RidA minibinder: mutations at the interface, candidate by candidate

The target is the enamine deaminase RidA from Acetobacteraceae, and the binder is a 68-residue minibinder.

Target sequence: MPEITRFMPPKGGRAYPPFAQSVRHGPTLYVSGIGPMGPDGVPEGFEAQFALVMQHLHRALKEGGSDMQNILKANVLLTRVEDVALMNRLYAEAFPADHLPARTTCVVAALPVPEFLLEIECIAAVY

Starting binder sequence: MSKKETEKEAKKQAKRFKKEAKKERKRLREEYGFDQEQIDDVLEYAAWGFFAEGNRSLEDLVEDYLNR

Structure prediction before any mutation:
Amino acid sequence: MPEITRFMPPKGGRAYPPFAQSVRHGPTLYVSGIGPMGPDGVPEGFEAQFALVMQHLHRALKEGGSDMQNILKANVLLTRVEDVALMNRLYAEAFPADHLPARTTCVVAALPVPEFLLEIECIAAVY
Amino acid sequence: MSKKETEKEAKKQAKRFKKEAKKERKRLREEYGFDQEQIDDVLEYAAWGFFAEGNRSLEDLVEDYLNR
């Protein structure tokens, strides 16, 4: 009964990844993992990568009808344990202090692009 | 692969991307008349394939986008 809307990334030929950017089901938006890929490739350094991920996250939330204040759960995926402290500092500045989501933080063996130091996925409410 | 070998491979791949992207940006501007935003959209798409797949030329990935 609740409507399902799939927000697709820009189409490209056969190289298009086999997943939606996000999926809305009723009042809930499920955002795919966002990595720090841009038109100039992957930025050098954790701070630059984190900033690009946040830029993409803001855009994906807006396109799905949500925003940073309506994130319910965030999963932060890192590839290096030494980045946890810096991630927490940047995260605290980027996420609204009065609307902090539930969070999981993981250090994983690898992400799909070896240059990625992080990805973030989230589940958000749609208003 | 060790962390040092992975970092060396990543720098090599970034250098290769930068060289190929310069050629593709010029081609998109000159042959297709794309503005900066259009070129950035193409290259962001193509960069995913380039870094995730590792062995495709950027030109081929750009052509995938253009033939959508």

All structures and binding effects on this page are computed, not measured, and any of them could be wrong.

1. The first candidate carries E44M/W48Y, both on the binder's helix 2. In the starting design, E44 packs against the target's G38 and P39 and forms a salt bridge with its R59, while W48 covers M37, V113 and F116. Predicted summary for E44M/W48Y: a setback. M44 now sits against M37 and G38 with the salt bridge gone, and Y48 keeps M37 and F116 but loses V113. The binder also shifts on the target. Tyrosine is smaller than tryptophan and probably covers less of the greasy surface, but the two mutations cannot be separated here. The starting design remains the current lead.

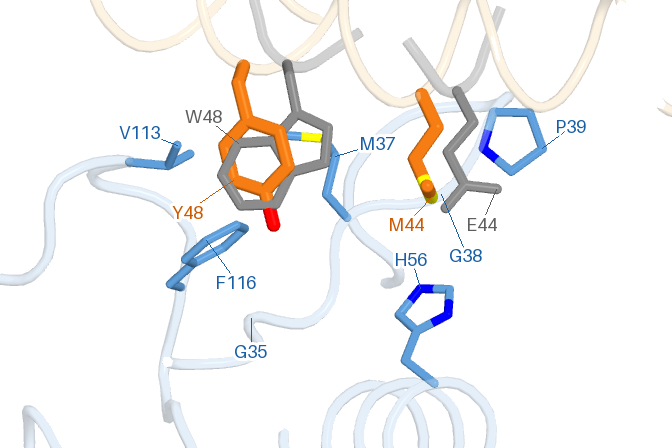
E44M/W48Y near the target's M37, G38, P39, V113 and F116, with the old side chains in gray, the new ones in orange and the target's residues in blue. The close-ups each come from a single predicted structure, whose polar contacts are dashed; the text follows the consensus of the predictions, so the two can differ.

2. The next candidate combines E44L with G54R. E44 has the contacts described above; G54, in the loop after helix 2, has no steady contact with the target. Incorporating E44L/G54R is predicted to boost affinity by a large margin. L44 rests on the target's M37 and G38, giving up the salt bridge to R59, while R54 packs on P114 and forms a salt bridge with E115. A likely reason is that the new arginine meets an opposite charge, though leucine's share of the gain is unknown. This candidate becomes the current lead.

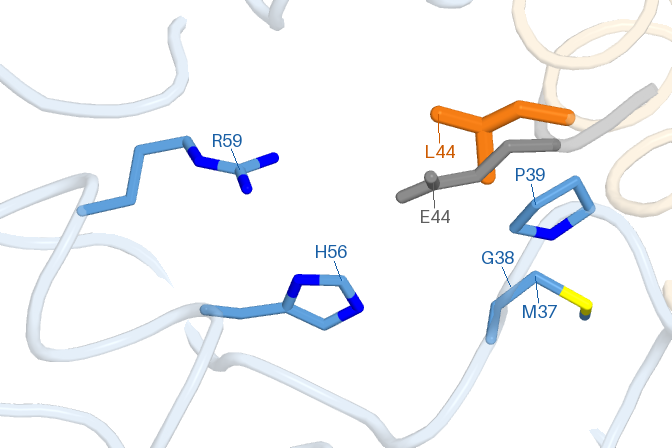
E44L beside the target's M37, G38, P39 and R59.

3. F51M/A52V changes two neighbors on helix 2. F51 packs on the target's M37, G41, V42 and E115, and A52 only grazes V113. Predicted consequence of F51M/A52V: weakened binding. M51 holds on to M37 alone, V52 makes only slight contact with Y16 and V113, and the unchanged W48 loses V113. The flexible methionine probably fills this spot less well than the aromatic ring. The current lead stays as it was.

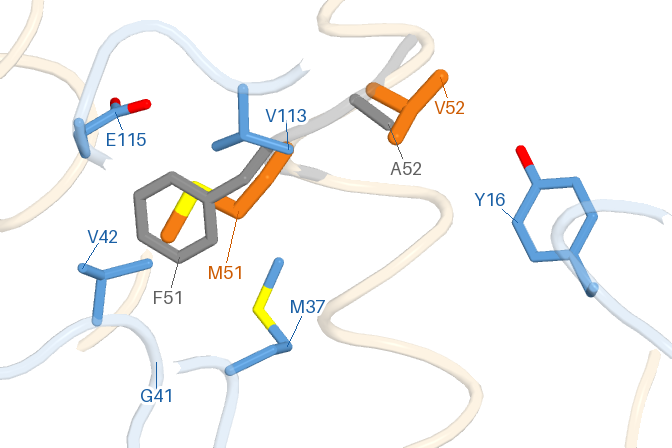
F51M/A52V near the target's Y16, M37, G41, V42, V113 and E115.

4. L43F/F51V pairs a larger side chain with a smaller one. L43 packs on the target's P39, and F51 has the four contacts just listed. Predicted summary for L43F/F51V: a large setback. The model settles on no reliable placement for this candidate, so its new contacts cannot be read. Valine is much smaller than phenylalanine and may leave the area around M37 and V42 poorly filled, but L43F could contribute too. The current lead is kept.

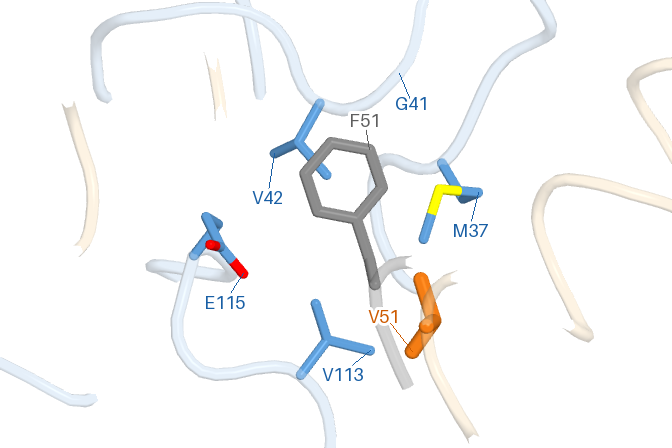
F51V laid onto the earlier design's pose, near the target's M37, G41, V42, V113 and E115.

5. Q13R/D40I touches both helices. Q13, on helix 1, lies at the edge of contact with the target's E115; the binder's D40, on helix 2, packs on P39. Incorporating Q13R/D40I is predicted to reduce affinity sharply. Again no dependable pose emerges. An arginine near E115 looks favorable on charge alone, so simple chemistry does not explain the result, and neither mutation can be singled out. The current lead does not change.

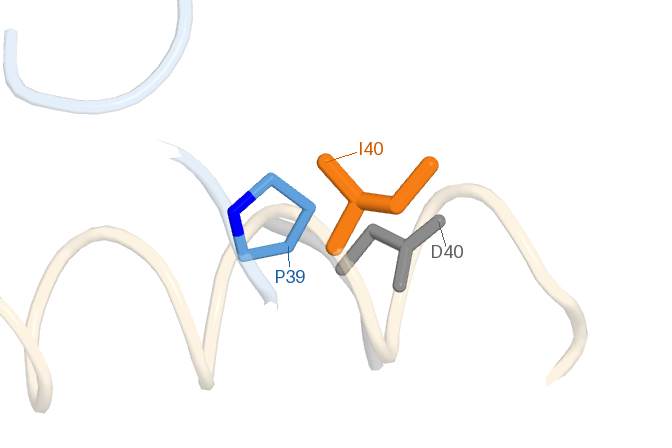
D40I beside the target's P39.

6. Q13M/D41E returns to position 13 and adds a change on helix 2. Q13 makes the same marginal contact with the target's E115, and the binder's D41 packs on K11. Predicted consequence of Q13M/D41E: strengthened binding. Yet M13 touches E115 no more than before, and E41 has only a light contact with K11. The contacts do not explain the gain. The acidic charge at 41 is preserved, and the candidate becomes the current lead.

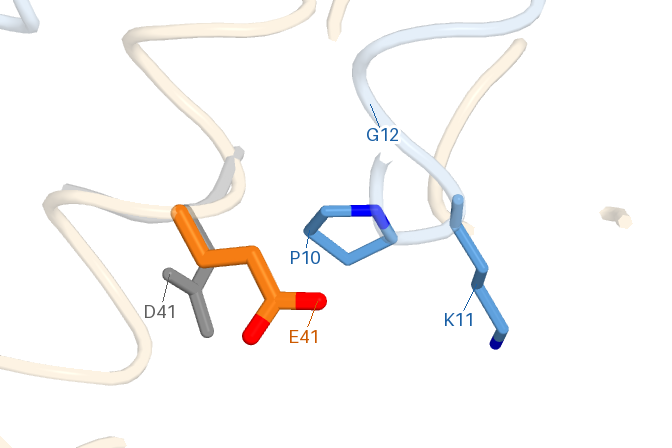
D41E near the target's P10, K11 and G12.

7. R25Y/L43F alters one residue on each helix. The side chain of R25 hydrogen-bonds to the backbone of the target's P39 and forms a salt bridge with the target's D40, while L43 packs on P39. Predicted summary for R25Y/L43F: a large setback. F43 still packs on P39, but Y25 has no steady contact with the target. Tyrosine cannot replace arginine's positive charge, which is a likely part of the loss. The current lead stands.

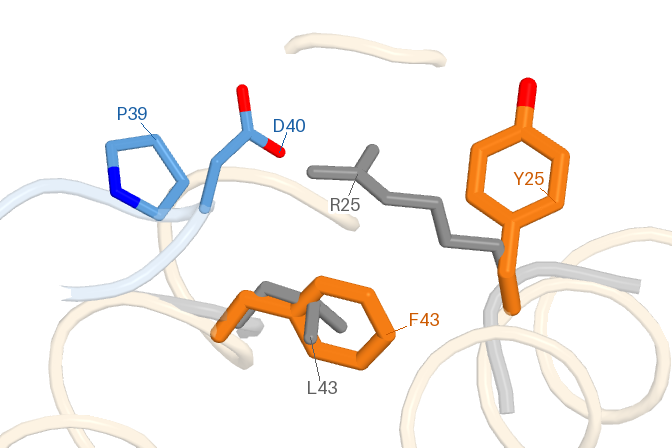
R25Y/L43F near the target's P39 and D40.

8. L43K/L44F changes two adjacent leucines on helix 2. L43 packs on the target's P39, and L44 on M37 and G38. Incorporating L43K/L44F is predicted to reduce affinity sharply. The modelled binder has no trustworthy position. Lysine puts a charge where a greasy side chain had met a proline, a plausible cost, but the bulkier F44 may matter as well. The current lead is unchanged.

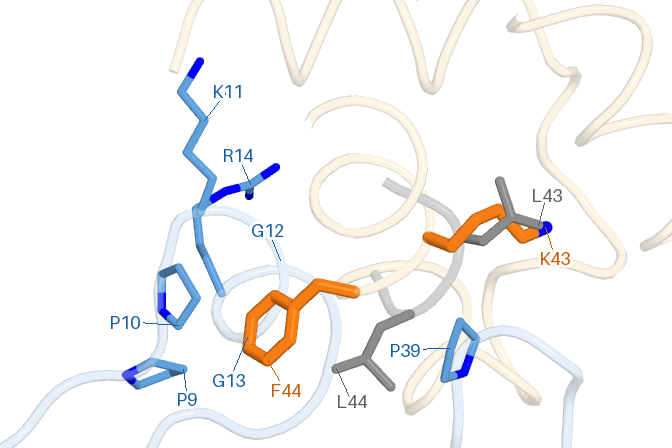
L43K/L44F laid onto the earlier design's pose, near the target's P10, K11, R14 and P39.

9. L44Q/R54F revisits both positions altered in the second candidate. L44 packs on the target's M37 and G38; R54 packs on P114 and forms a salt bridge with E115. Predicted consequence of L44Q/R54F: severely weakened binding. No new contacts can be trusted, because the pose is uncertain. The pair trades a greasy residue for a polar one and removes the positive charge facing E115. Either could hurt, and the result does not divide the blame. The current lead carries on.

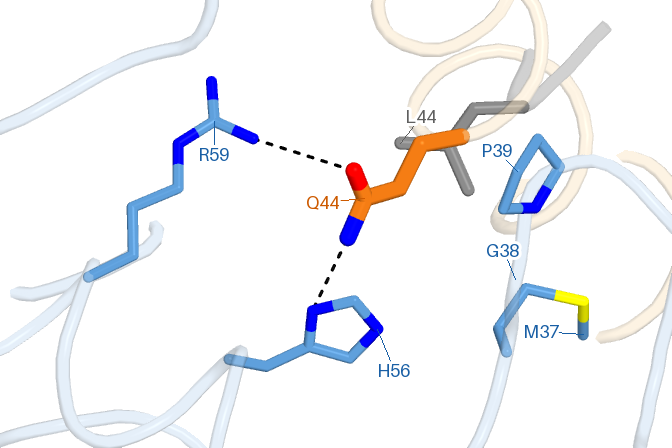
L44Q near the target's M37, G38, P39 and R59.

10. L43M/W48Y makes two changes on helix 2. L43 packs on the target's P39, while W48 covers M37, V113 and F116. Predicted summary for L43M/W48Y: a large setback. M43 keeps P39, but Y48 retains only M37, and the binder's R68 loses its hydrogen bond to the backbone of K11. As in the first candidate, the smaller tyrosine covers less than tryptophan, which probably contributes. The current lead remains in place.

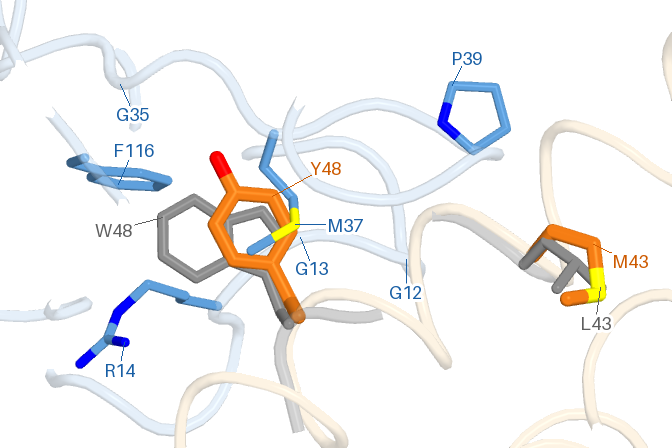
L43M/W48Y near the target's M37, P39 and F116.

11. F51L/A52K tries new residues at two positions seen earlier. F51 packs on the target's M37, G41, V42 and E115, and in the current lead A52 packs on Y16. Incorporating F51L/A52K is predicted to reduce affinity sharply. The model offers no firm pose. Leucine is greasy but lacks the aromatic ring, and lysine is far larger than alanine and charged; the pair leaves their separate effects open. The current lead is retained.

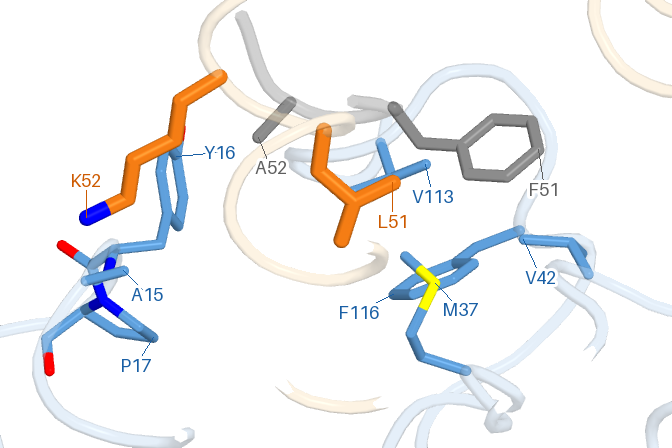
F51L/A52K laid onto the earlier design's pose, near the target's Y16, M37, V42, V113 and F116.

12. L44Y/W48E also falls on helix 2. L44 packs on the target's M37 and G38, and W48 on M37, V113 and F116. Predicted consequence of L44Y/W48E: severely weakened binding. The binder's placement is not reliable enough to read contacts. A negative charge in place of tryptophan is a likely problem among such greasy neighbors, though L44Y could add to it. The current lead is still the one to beat.

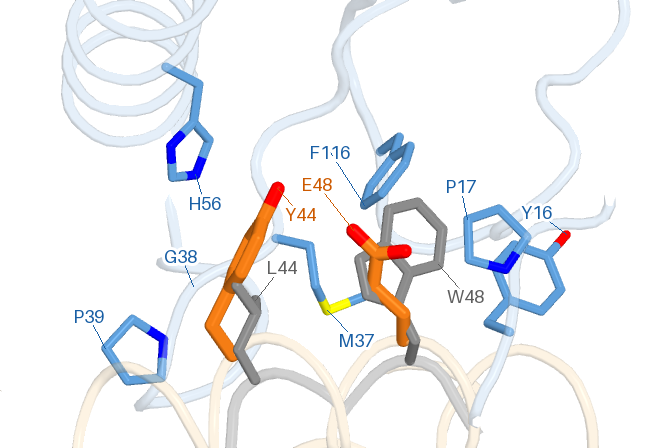
L44Y/W48E near the target's Y16, P17, M37, G38 and F116.

13. E41Y/L43I changes a residue with slight contact to the target's K11 and another that packs on P39. Predicted summary for E41Y/L43I: a setback. Y41 packs on P10 and its side chain hydrogen-bonds to that residue's backbone, while I43 keeps P39. Elsewhere, the binder's F51 gains V113 and D64 gains a salt bridge with R14, but K3 loses its salt bridge with E82. The contacts alone do not explain why the gains fail to pay. The current lead holds.

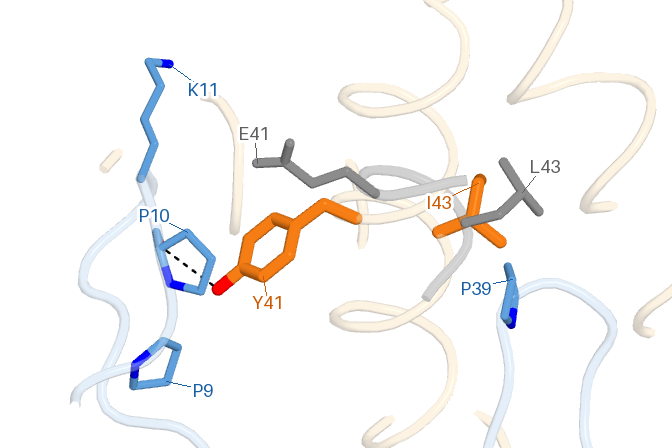
E41Y/L43I near the target's P9, P10, K11 and P39.

14. K11G/R25Y lies entirely on helix 1. The binder's K11 has only a faint contact with the target's E44; R25 hydrogen-bonds to the backbone of P39 and forms a salt bridge with D40. Incorporating K11G/R25Y is predicted to reduce affinity sharply. The pose is not dependable. Losing R25's positive charge is again a likely factor, but glycine also tends to loosen a helix. The current lead is untouched.

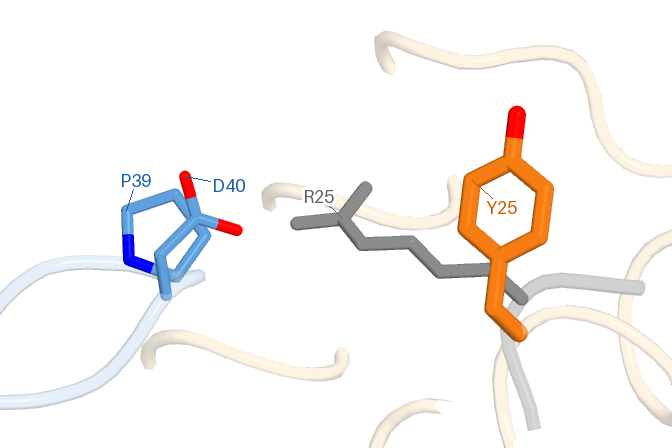
R25Y near the target's P39 and D40.

15. A14R/L43M joins a helix 1 position with no steady contact to one that packs on the target's P39. Predicted consequence of A14R/L43M: strengthened binding. The side chain of R14 hydrogen-bonds to the backbone of V42 and P43 and packs on the target's E44, while M43 keeps P39. The long, positively charged arginine probably helps by reaching polar and acidic partners that alanine cannot, although L43M may also play a part. This candidate becomes the current lead.

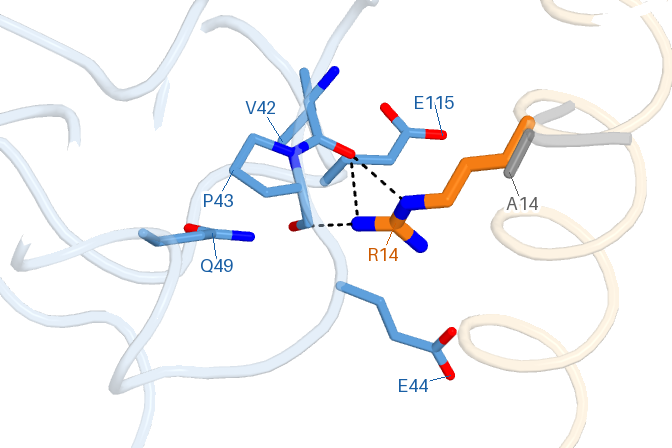
A14R near the target's V42, P43, E44, Q49 and E115.

16. Y45K/E53H changes two helix 2 residues near the target's Y16: Y45 packs on it, and E53 makes slight contact. Predicted summary for Y45K/E53H: a setback. K45 packs on P10 and its side chain hydrogen-bonds to the backbone of K11, but H53 has no steady contact, and R68 loses its own hydrogen bond to K11's backbone. Loss of the aromatic contact with Y16 may outweigh the new one. The current lead keeps its place.

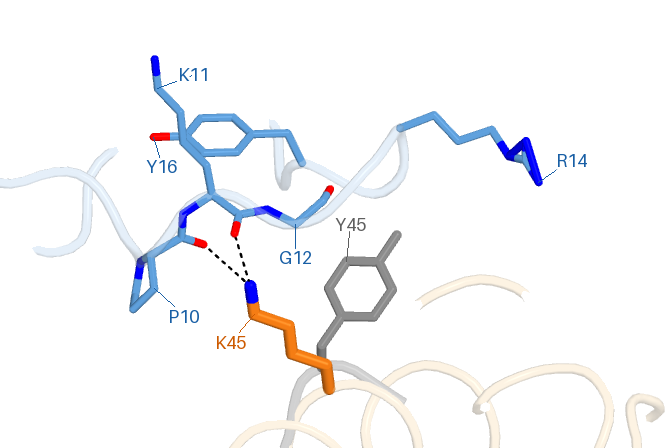
Y45K near the target's P10, K11, G12, R14 and Y16.

The final design is therefore the fifteenth candidate. It differs from the start by Q13M, A14R, D41E, L43M, E44L and G54R, and its predicted binding is far stronger.

Final binder sequence: MSKKETEKEAKKMRKRFKKEAKKERKRLREEYGFDQEQIDEVMLYAAWGFFAERNRSLEDLVEDYLNR

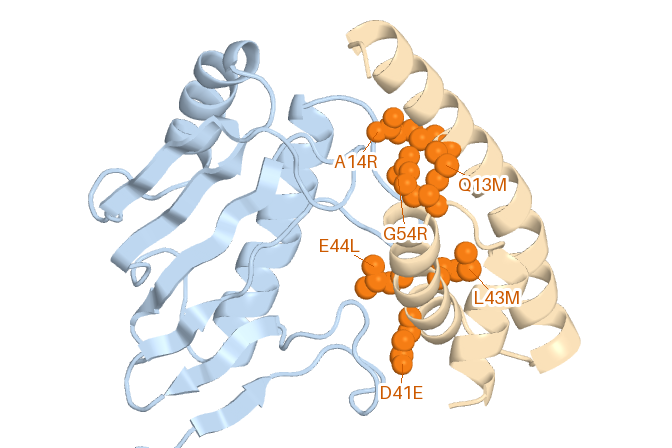
The whole final complex, with the target in pale blue, the binder in pale orange and the side chains that differ from the start as orange spheres.

What this target wants from a binder

The predictions favor a greasy helix 2 face against the target's M37, P39 and F116, framed by positive charges. Position 48 favors tryptophan: tyrosine appears in two losing pairs and glutamate in one. Position 51 favors phenylalanine, since methionine, valine and leucine all appear in losing pairs. Leucine suits position 44, where glutamine, phenylalanine and tyrosine fare badly in combination; methionine also lost, but only beside W48Y. Position 43 accepts methionine against P39, while lysine there is a poor bet. Y45 seems worth keeping for its contact with Y16.

Around that face, arginine is favored at 25, facing the target's D40; at 54, facing E115; and at 14, near E44 and the backbone of V42 and P43. At 41, a small acidic residue looks safer than tyrosine, even though tyrosine makes more contacts.

The predictions advise against shrinking the large aromatics, placing charge in the greasy patch or removing the arginines that pair with acidic residues. Because every candidate carries two mutations, these preferences are inferences from pairs, not proof for single residues.